The target is a DUF433 domain-containing protein from Cyanophyceae.

Target sequence: MIQSLIQLHDYFYVLASDDIRIKGTRISIEQILYEYLYNHQSPEEIQKHFTTVTLEQIYATILYYFRNQEQVSDYLENWLTATNQAETEHDQNPPTVVKRLLKLKAEQEAVKVSQECP

Starting minibinder sequence: MSKLSKEDRIELSKLFSEQLKKNPKQADIFLIYIKKLVKEAVEDEEFLKFVDLAQNAEDDEEYKEIAEFFAEYFKKQ

The predicted pose of the binder on its target:
């Protein structure tokens, strides 16, 4: 007889409506799902980037998405919106070190364009 | 310019800790933003390895310890 005491939600802990994390780690489900859905990484490739997460936990996260696709899609969209807003705010009102990084990025893009233009 | 300056590494490490104090969720968003920006602006694999260590912290306390370690480590270089 297979024990069915482990349920899908037992892989996670919910800190807030916008913060669902893999139990025993600091890794949130959106970090895993972004790599899977948008960067098209396999579970095995994802595990190499998130060393505190097991392959079992990654598959559980993917299953959680498919079993709750509407709600998790809303969660991901809200996270993407917040991430884009934070990036815009930091680009517009950056701390001093971020200003230097943005300048260096612009210089690297200008160098790449001139090298691609002959 | 192949690497971040010592001062930039220190300042970034302090900012990671400061963001955690404000909001752990925003700290994660900021870490992702800085990781992307460093990858696009410079070639600093050593700093990116430290960012990966912070990203893979087991909890918020370890994240704080890693960020504070980075700030002090870079001061001593």

All structures here, and the binding outcomes drawn from them, are computed rather than measured.

## Mutant 1: D60K

When D60K is introduced into the starting design, the first parent, predicted binding is weakened. Binder Asp60, in helix 4, forms salt bridges with target Arg21 and Arg26. The mutant cannot be placed reliably on the target, but a lysine facing these arginines would probably turn attraction into repulsion. The parent is kept.

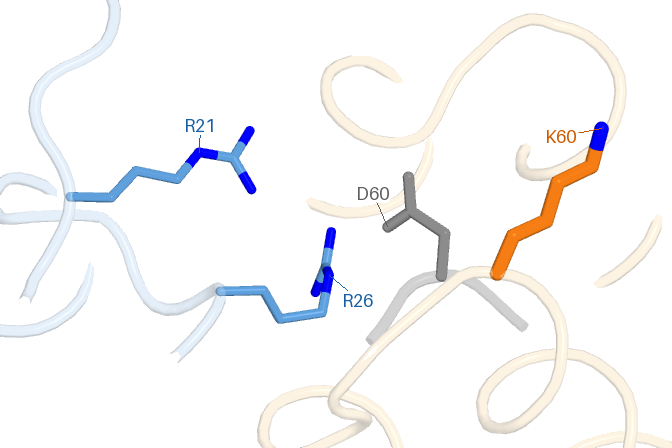
D60K beside target Arg21 and Arg26, with the old side chain in gray, the new one in orange and target residues in blue. Throughout, dashed lines are the polar contacts of just the one model drawn; the description keeps to bonds found in a majority of the models.

## Mutant 2: K25R, A41F, D60S

Should the binder carry K25R, A41F and D60S, its affinity is expected to fall. In helix 2, binder Lys25 pairs with target Glu30, while Ala41 sits against target Leu101, Leu104 and Lys105. The mutant's binding mode is uncertain. Serine removes the charge of Asp60, and phenylalanine may crowd the alanine's site, but neither effect is isolated. The changes are dropped.

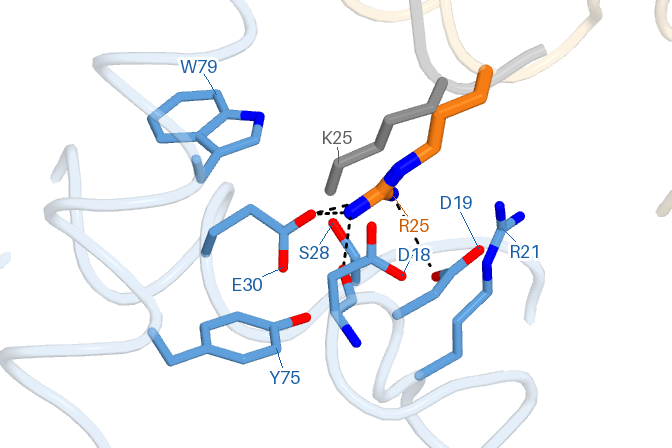
K25R near target Asp18, Asp19 and Glu30.

## Mutant 3: K25N, A57D

Predicted affinity with K25N and A57D is severely compromised. Besides its salt bridge, binder Lys25 contacts target Asp19 and hydrogen-bonds to the backbone of Asp18; binder Ala57, in a loop, only grazes target Arg26. No dependable complex emerges. A short, neutral asparagine probably cannot replace the lysine, although Asp57 may share the blame. The parent stands.

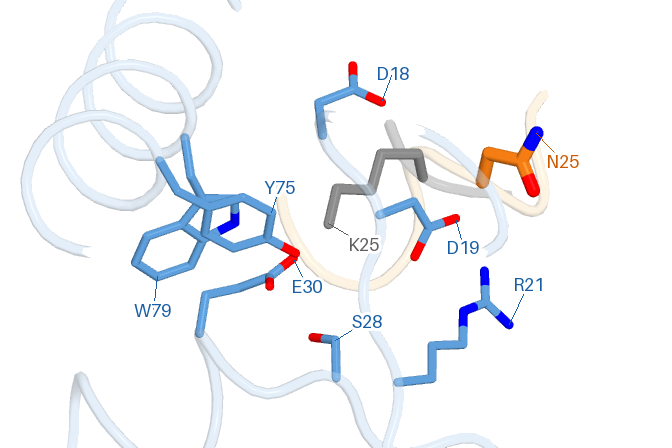
K25N with target Asp18, Asp19 and Glu30 among its neighbors.

## Mutant 4: S2P, Q55K, E58K

S2P, Q55K and E58K together raise the binder's predicted binding strength. Near the N terminus, Pro2 rests on target Leu104, whereas serine had no lasting contact. In helix 3, Lys55 replaces a loosely engaged glutamine, lying against target Phe50 and hydrogen-bonding to the backbone of His49. Binder loop residue 58, previously marginal, gains a backbone-to-backbone hydrogen bond with target Arg26. Any of these could contribute, and the mutant becomes the parent.

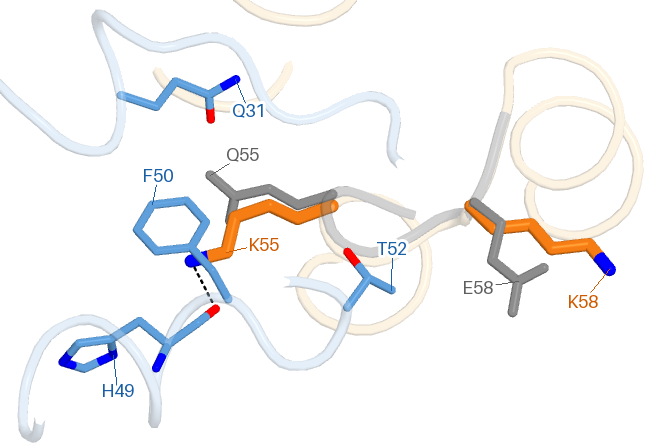
Q55K and E58K with target Gln31, His49, Phe50 and Thr52.

## Mutant 5: L37K

As far as modelled binding goes, L37K is beneficial. Binder Leu37, in helix 2, lies against target Leu101, Leu102 and Lys105. Lysine instead touches target Val98 and forms salt bridges with Glu87 and Asp91. This charge pairing apparently outweighs some lost nonpolar contact, including that of binder Leu4 and Leu12 with target Leu101. The change is carried forward.

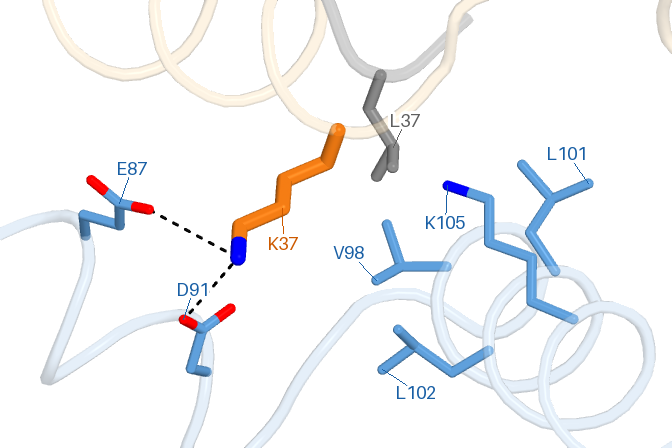
L37K amid target Glu87, Asp91, Val98, Leu101, Leu102 and Lys105.

## Mutant 6: E11R, Y33N

When E11R and Y33N enter the parent, predicted binding is greatly weakened. Binder Glu11, in helix 1, contacts target Pro95 and hydrogen-bonds to the backbone and side chain of Thr96. Binder Tyr33, in helix 2, lies along target Glu87 and His90 and hydrogen-bonds to Asp91. The new contacts cannot be assigned with confidence; the charge reversal, the missing ring or both may be responsible. Neither change is kept.

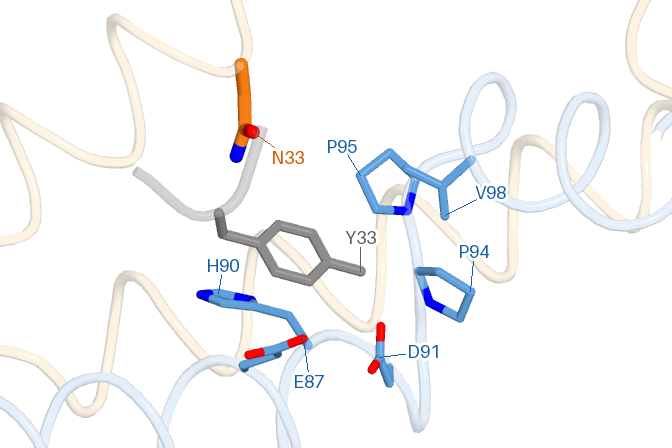
Y33N, laid onto the parent's pose, near target Glu87, His90, Asp91 and Val98.

## Mutant 7: D8Y, K58Y

Should the binder carry D8Y and K58Y, its computed affinity falls. Binder Asp8, in helix 1, touches target Val97 and pairs with Arg100. Tyrosine leans on target Arg100 and Leu104 but cannot form the salt bridge, and Tyr58 finds no stable partner. The binder also shifts, taking Leu15 off target Pro95 and Phe30 off target His90. The lost charge pair and the shift plausibly both matter. The parent is retained.

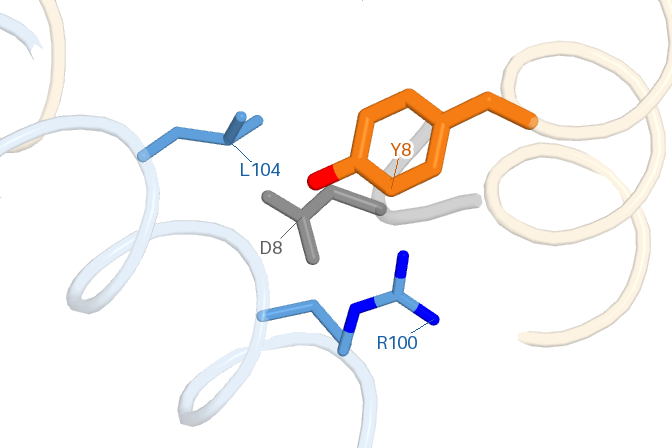
D8Y beside target Arg100 and Leu104, with the parent laid onto the new pose.

## Mutant 8: E11K, D28H

With E11K and D28H, modelled affinity is badly compromised. Binder Lys11 gives up the hydrogen bonds to target Thr96 and brings a positive charge close to Arg100. In helix 2, binder Asp28 forms a salt bridge with target Arg26, which histidine trades for a hydrogen bond to Gln31. Each change removes an acid near a target arginine, a likely cost. Both are discarded.

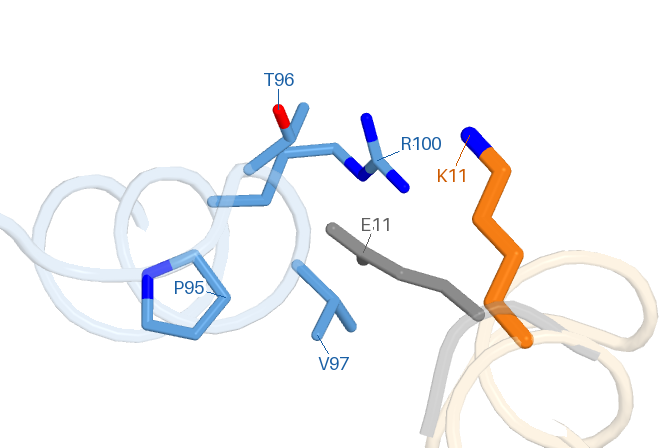
E11K next to target Pro95, Thr96, Val97 and Arg100.

## Mutant 9: D8F, E11Y, D59I

D8F, E11Y and D59I render the binder far less potent in predicted binding. Binder Phe8 contacts target Val97, Arg100 and Leu101, and Tyr11 also meets target Val97, but the salt bridge and hydrogen bonds of the original acids disappear. In the binder loop, Ile59 loses the aspartate's faint contact with target Arg26. Nonpolar contact seems a poor substitute for these polar interactions, and the parent stays.

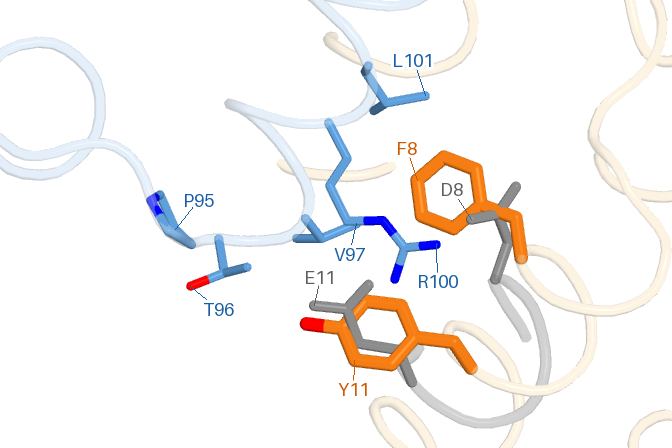
E11Y and D8F with target Pro95, Thr96, Val97, Arg100 and Leu101.

## Mutant 10: E11Y

For predicted binding, E11Y alone is strongly detrimental. The tyrosine rests on target Val97 without the glutamate's hydrogen bonds to Thr96. Target Thr96 begins a helix, where exposed backbone NH groups generally welcome a carboxylate. Binder Glu11 therefore probably caps this helix, which also fits the poor results of the mutants carrying arginine or lysine here. Glu11 is retained.

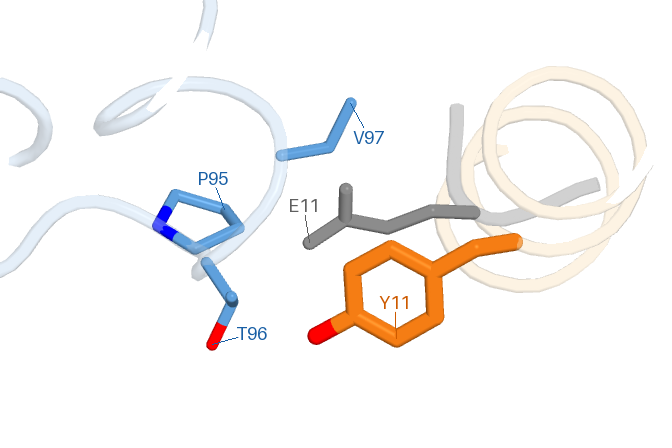
E11Y against target Pro95, Thr96 and Val97.

## Mutant 11: K37D, K55H, Y63W

When K37D, K55H and Y63W are introduced, computed binding weakens sharply. In the parent, Lys37 pairs with target Glu87 and Asp91, Lys55 lies on target Phe50, and Tyr63 of helix 4 lies on target Arg26. The mutant has no trustworthy placement. Repulsion between Asp37 and the target's acids is a reasonable suspect, though the other changes may contribute. None is adopted.

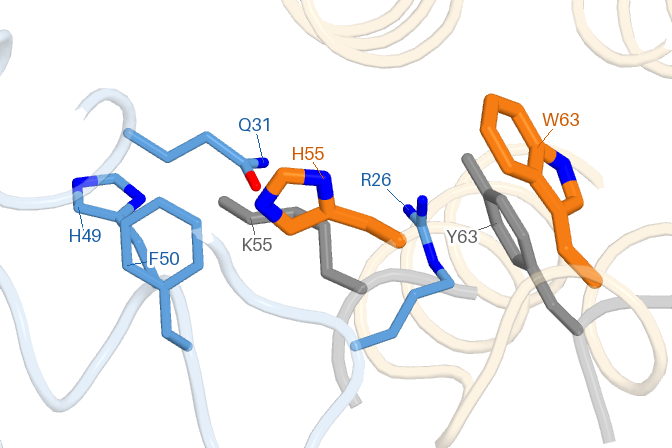
K55H and Y63W near target Arg26, Gln31, His49 and Phe50.

## Mutant 12: V38W, D60Q

Once V38W and D60Q are made, the binder is expected to grip the target far more loosely. Trp38, in helix 2, keeps the valine's contact with target Leu101 and adds Val97. Gln60 loses the salt bridges to target Arg21 and Arg26, and binder Asp28 also parts from Arg26. This again suggests that position 60 needs an acid, although the bulky tryptophan may add to the damage. The parent is unchanged.

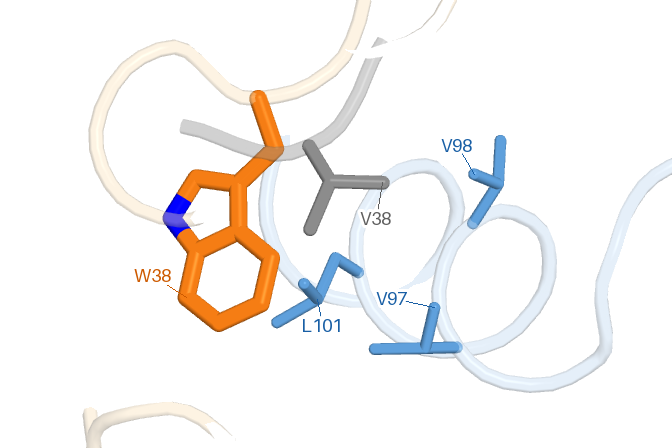
V38W beside target Val97, Val98 and Leu101.

## Mutant 13: V38Y, N56S

Introducing V38Y and N56S weakens predicted binding. Binder Tyr38 touches target Leu101, as valine does. Binder Asn56, in helix 3, contacts target Phe50 and hydrogen-bonds to the backbones of His49 and Thr51, whereas serine merely brushes Thr51 and Thr52. Serine is probably too short to span this site, but its effect is not separated from the tyrosine's. Both changes are dropped.

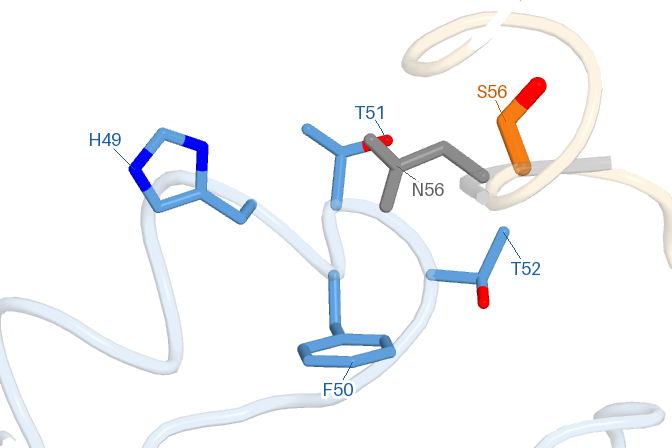
N56S with target His49, Phe50, Thr51 and Thr52.

## Mutant 14: I10V

Should the binder carry I10V, its affinity is predicted to hold about steady. Neither isoleucine nor valine at this helix 1 position makes a persistent contact with the target, which may explain why the small trim matters so little. The parent keeps Ile10.

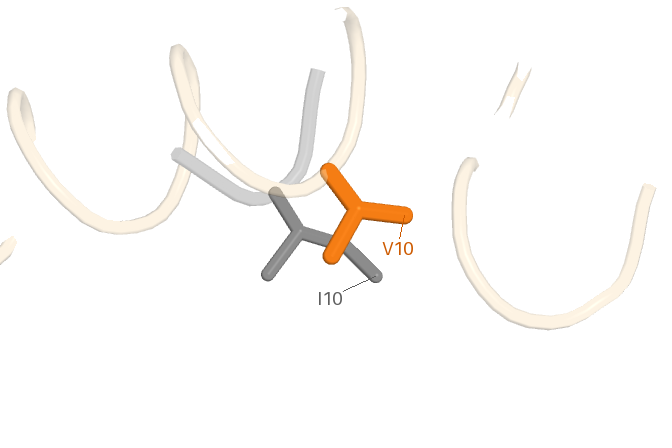
I10V, with no target residue near enough to be drawn.

## Mutant 15: Q19L, K36R

Computed affinity with Q19L and K36R is compromised. Binder Gln19, in helix 1, makes a glancing contact with target His90 that leucine lacks. In helix 2, Arg36 preserves the lysine's salt bridge to target Glu87 but not its close packing there. These modest differences do not clearly explain the loss. The mutant is set aside.

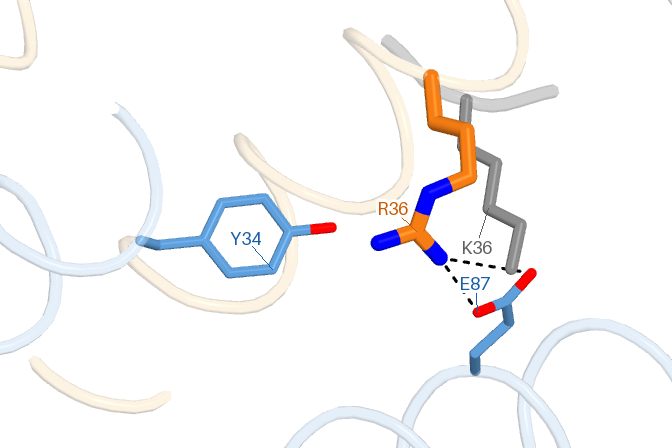
K36R near target Tyr34 and Glu87.

## Mutant 16: L15Y, D59Y

L15Y and D59Y make the binder less potent in modelled binding. Tyr15, in helix 1, keeps the leucine's contact with target Pro95 and reaches His90, while binder residue 59 still only skims target Arg26. Elsewhere, binder Lys25 exchanges its hydrogen bond to target Asp18 for a salt bridge with Asp19. The contacts offer no clear cause, and the parent remains.

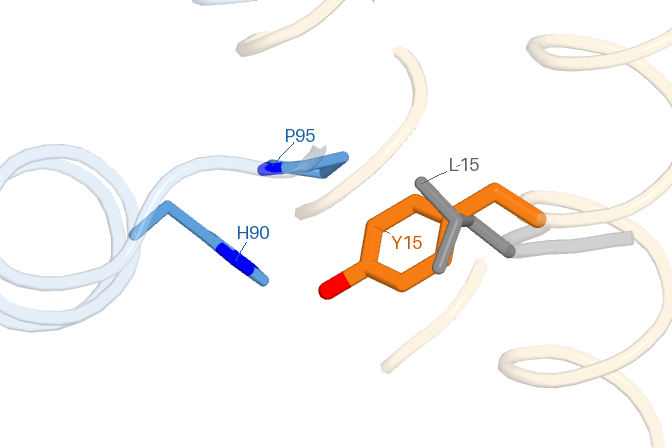
L15Y beside target His90 and Pro95.

## Mutant 17: D8E, D59S

As far as predicted binding goes, D8E with D59S is beneficial. Binder Glu8 preserves the contact with target Val97 and the salt bridge to Arg100, and now also lies along that arginine. Ser59, like the aspartate, hardly engages target Arg26. The backbones of binder Lys3 and Ala41 gain hydrogen bonds to target Arg100 and Gln108, respectively. The longer acid may fit better, though neither change is tested alone. Both are carried forward.

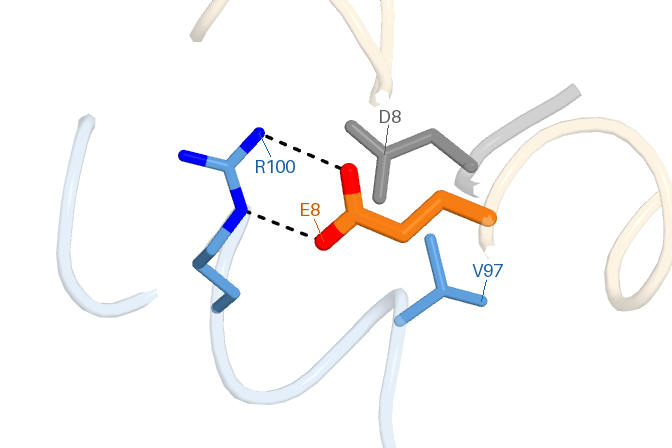
D8E with target Val97 and Arg100.

## Mutant 18: D28N, E40D

Once D28N and E40D are made, the binder is predicted to hold the target far more loosely than the parent does. Binder Asp28 pairs with target Arg26, and Glu40, also in helix 2, pairs with target Lys105. The modelled complex is too uncertain to supply new contacts. Neutralizing one acid and shortening the other could disrupt both salt bridges. Neither change is kept.

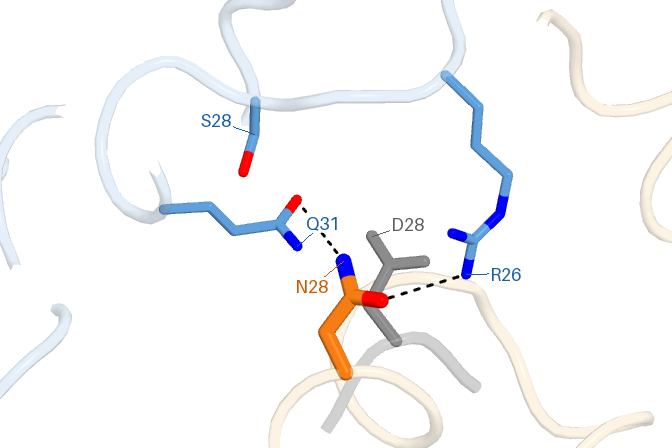
D28N near target Arg26, Ser28 and Gln31.

## Final design and target preferences

The best design is mutant 17, which carries S2P, D8E, L37K, Q55K, E58K and D59S. Its interface is modelled with confidence, and its predicted binding is far better than that of the starting design.

Final sequence: MPKLSKEERIELSKLFSEQLKKNPKQADIFLIYIKKKVKEAVEDEEFLKFVDLAKNAKSDEEYKEIAEFFAEYFKKQ

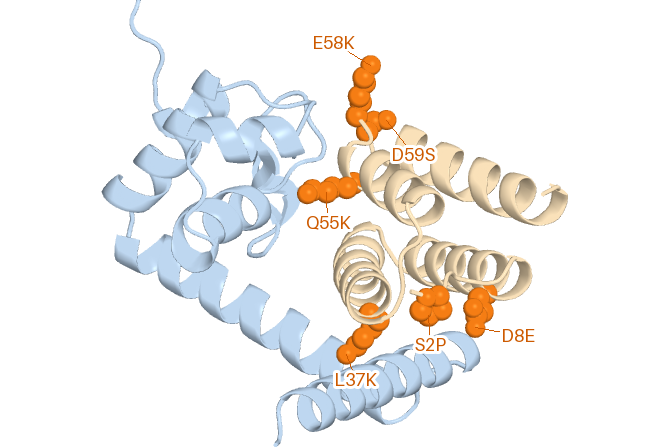
The whole final complex, with the target in pale blue, the binder in pale orange and side chains that differ from the start as orange spheres.

The predictions favor a binder that matches the target's charges patch by patch. Single changes give the clearest evidence: glutamate at binder position 11 for the target backbone at Thr96 and Val97, aspartate at 60 for target Arg21 and Arg26, and lysine at 37 for target Glu87 and Asp91. Combined changes, less decisively, support binder Glu8, Asp28 and Glu40 opposite target Arg100, Arg26 and Lys105, respectively, and binder Lys25 opposite target Glu30.

Around these charges, the favored design uses Tyr33 to cover target His90 and hydrogen-bond to Asp91, and Asn56 to hydrogen-bond to the target backbone at His49 and Thr51. Binder Lys55 lies on target Phe50. Small or aliphatic binder residues, namely Pro2, Leu12, Leu15, Ala41 and Val42, cover the nonpolar strip of target Pro95, Val97, Leu101 and Leu104.

The predictions argue against reversing or neutralizing the paired charges and against shortening the hydrogen-bonding side chains. They also give no support to added aromatic bulk: every mutant with a new aromatic residue is predicted to bind less well, although most carry other changes too.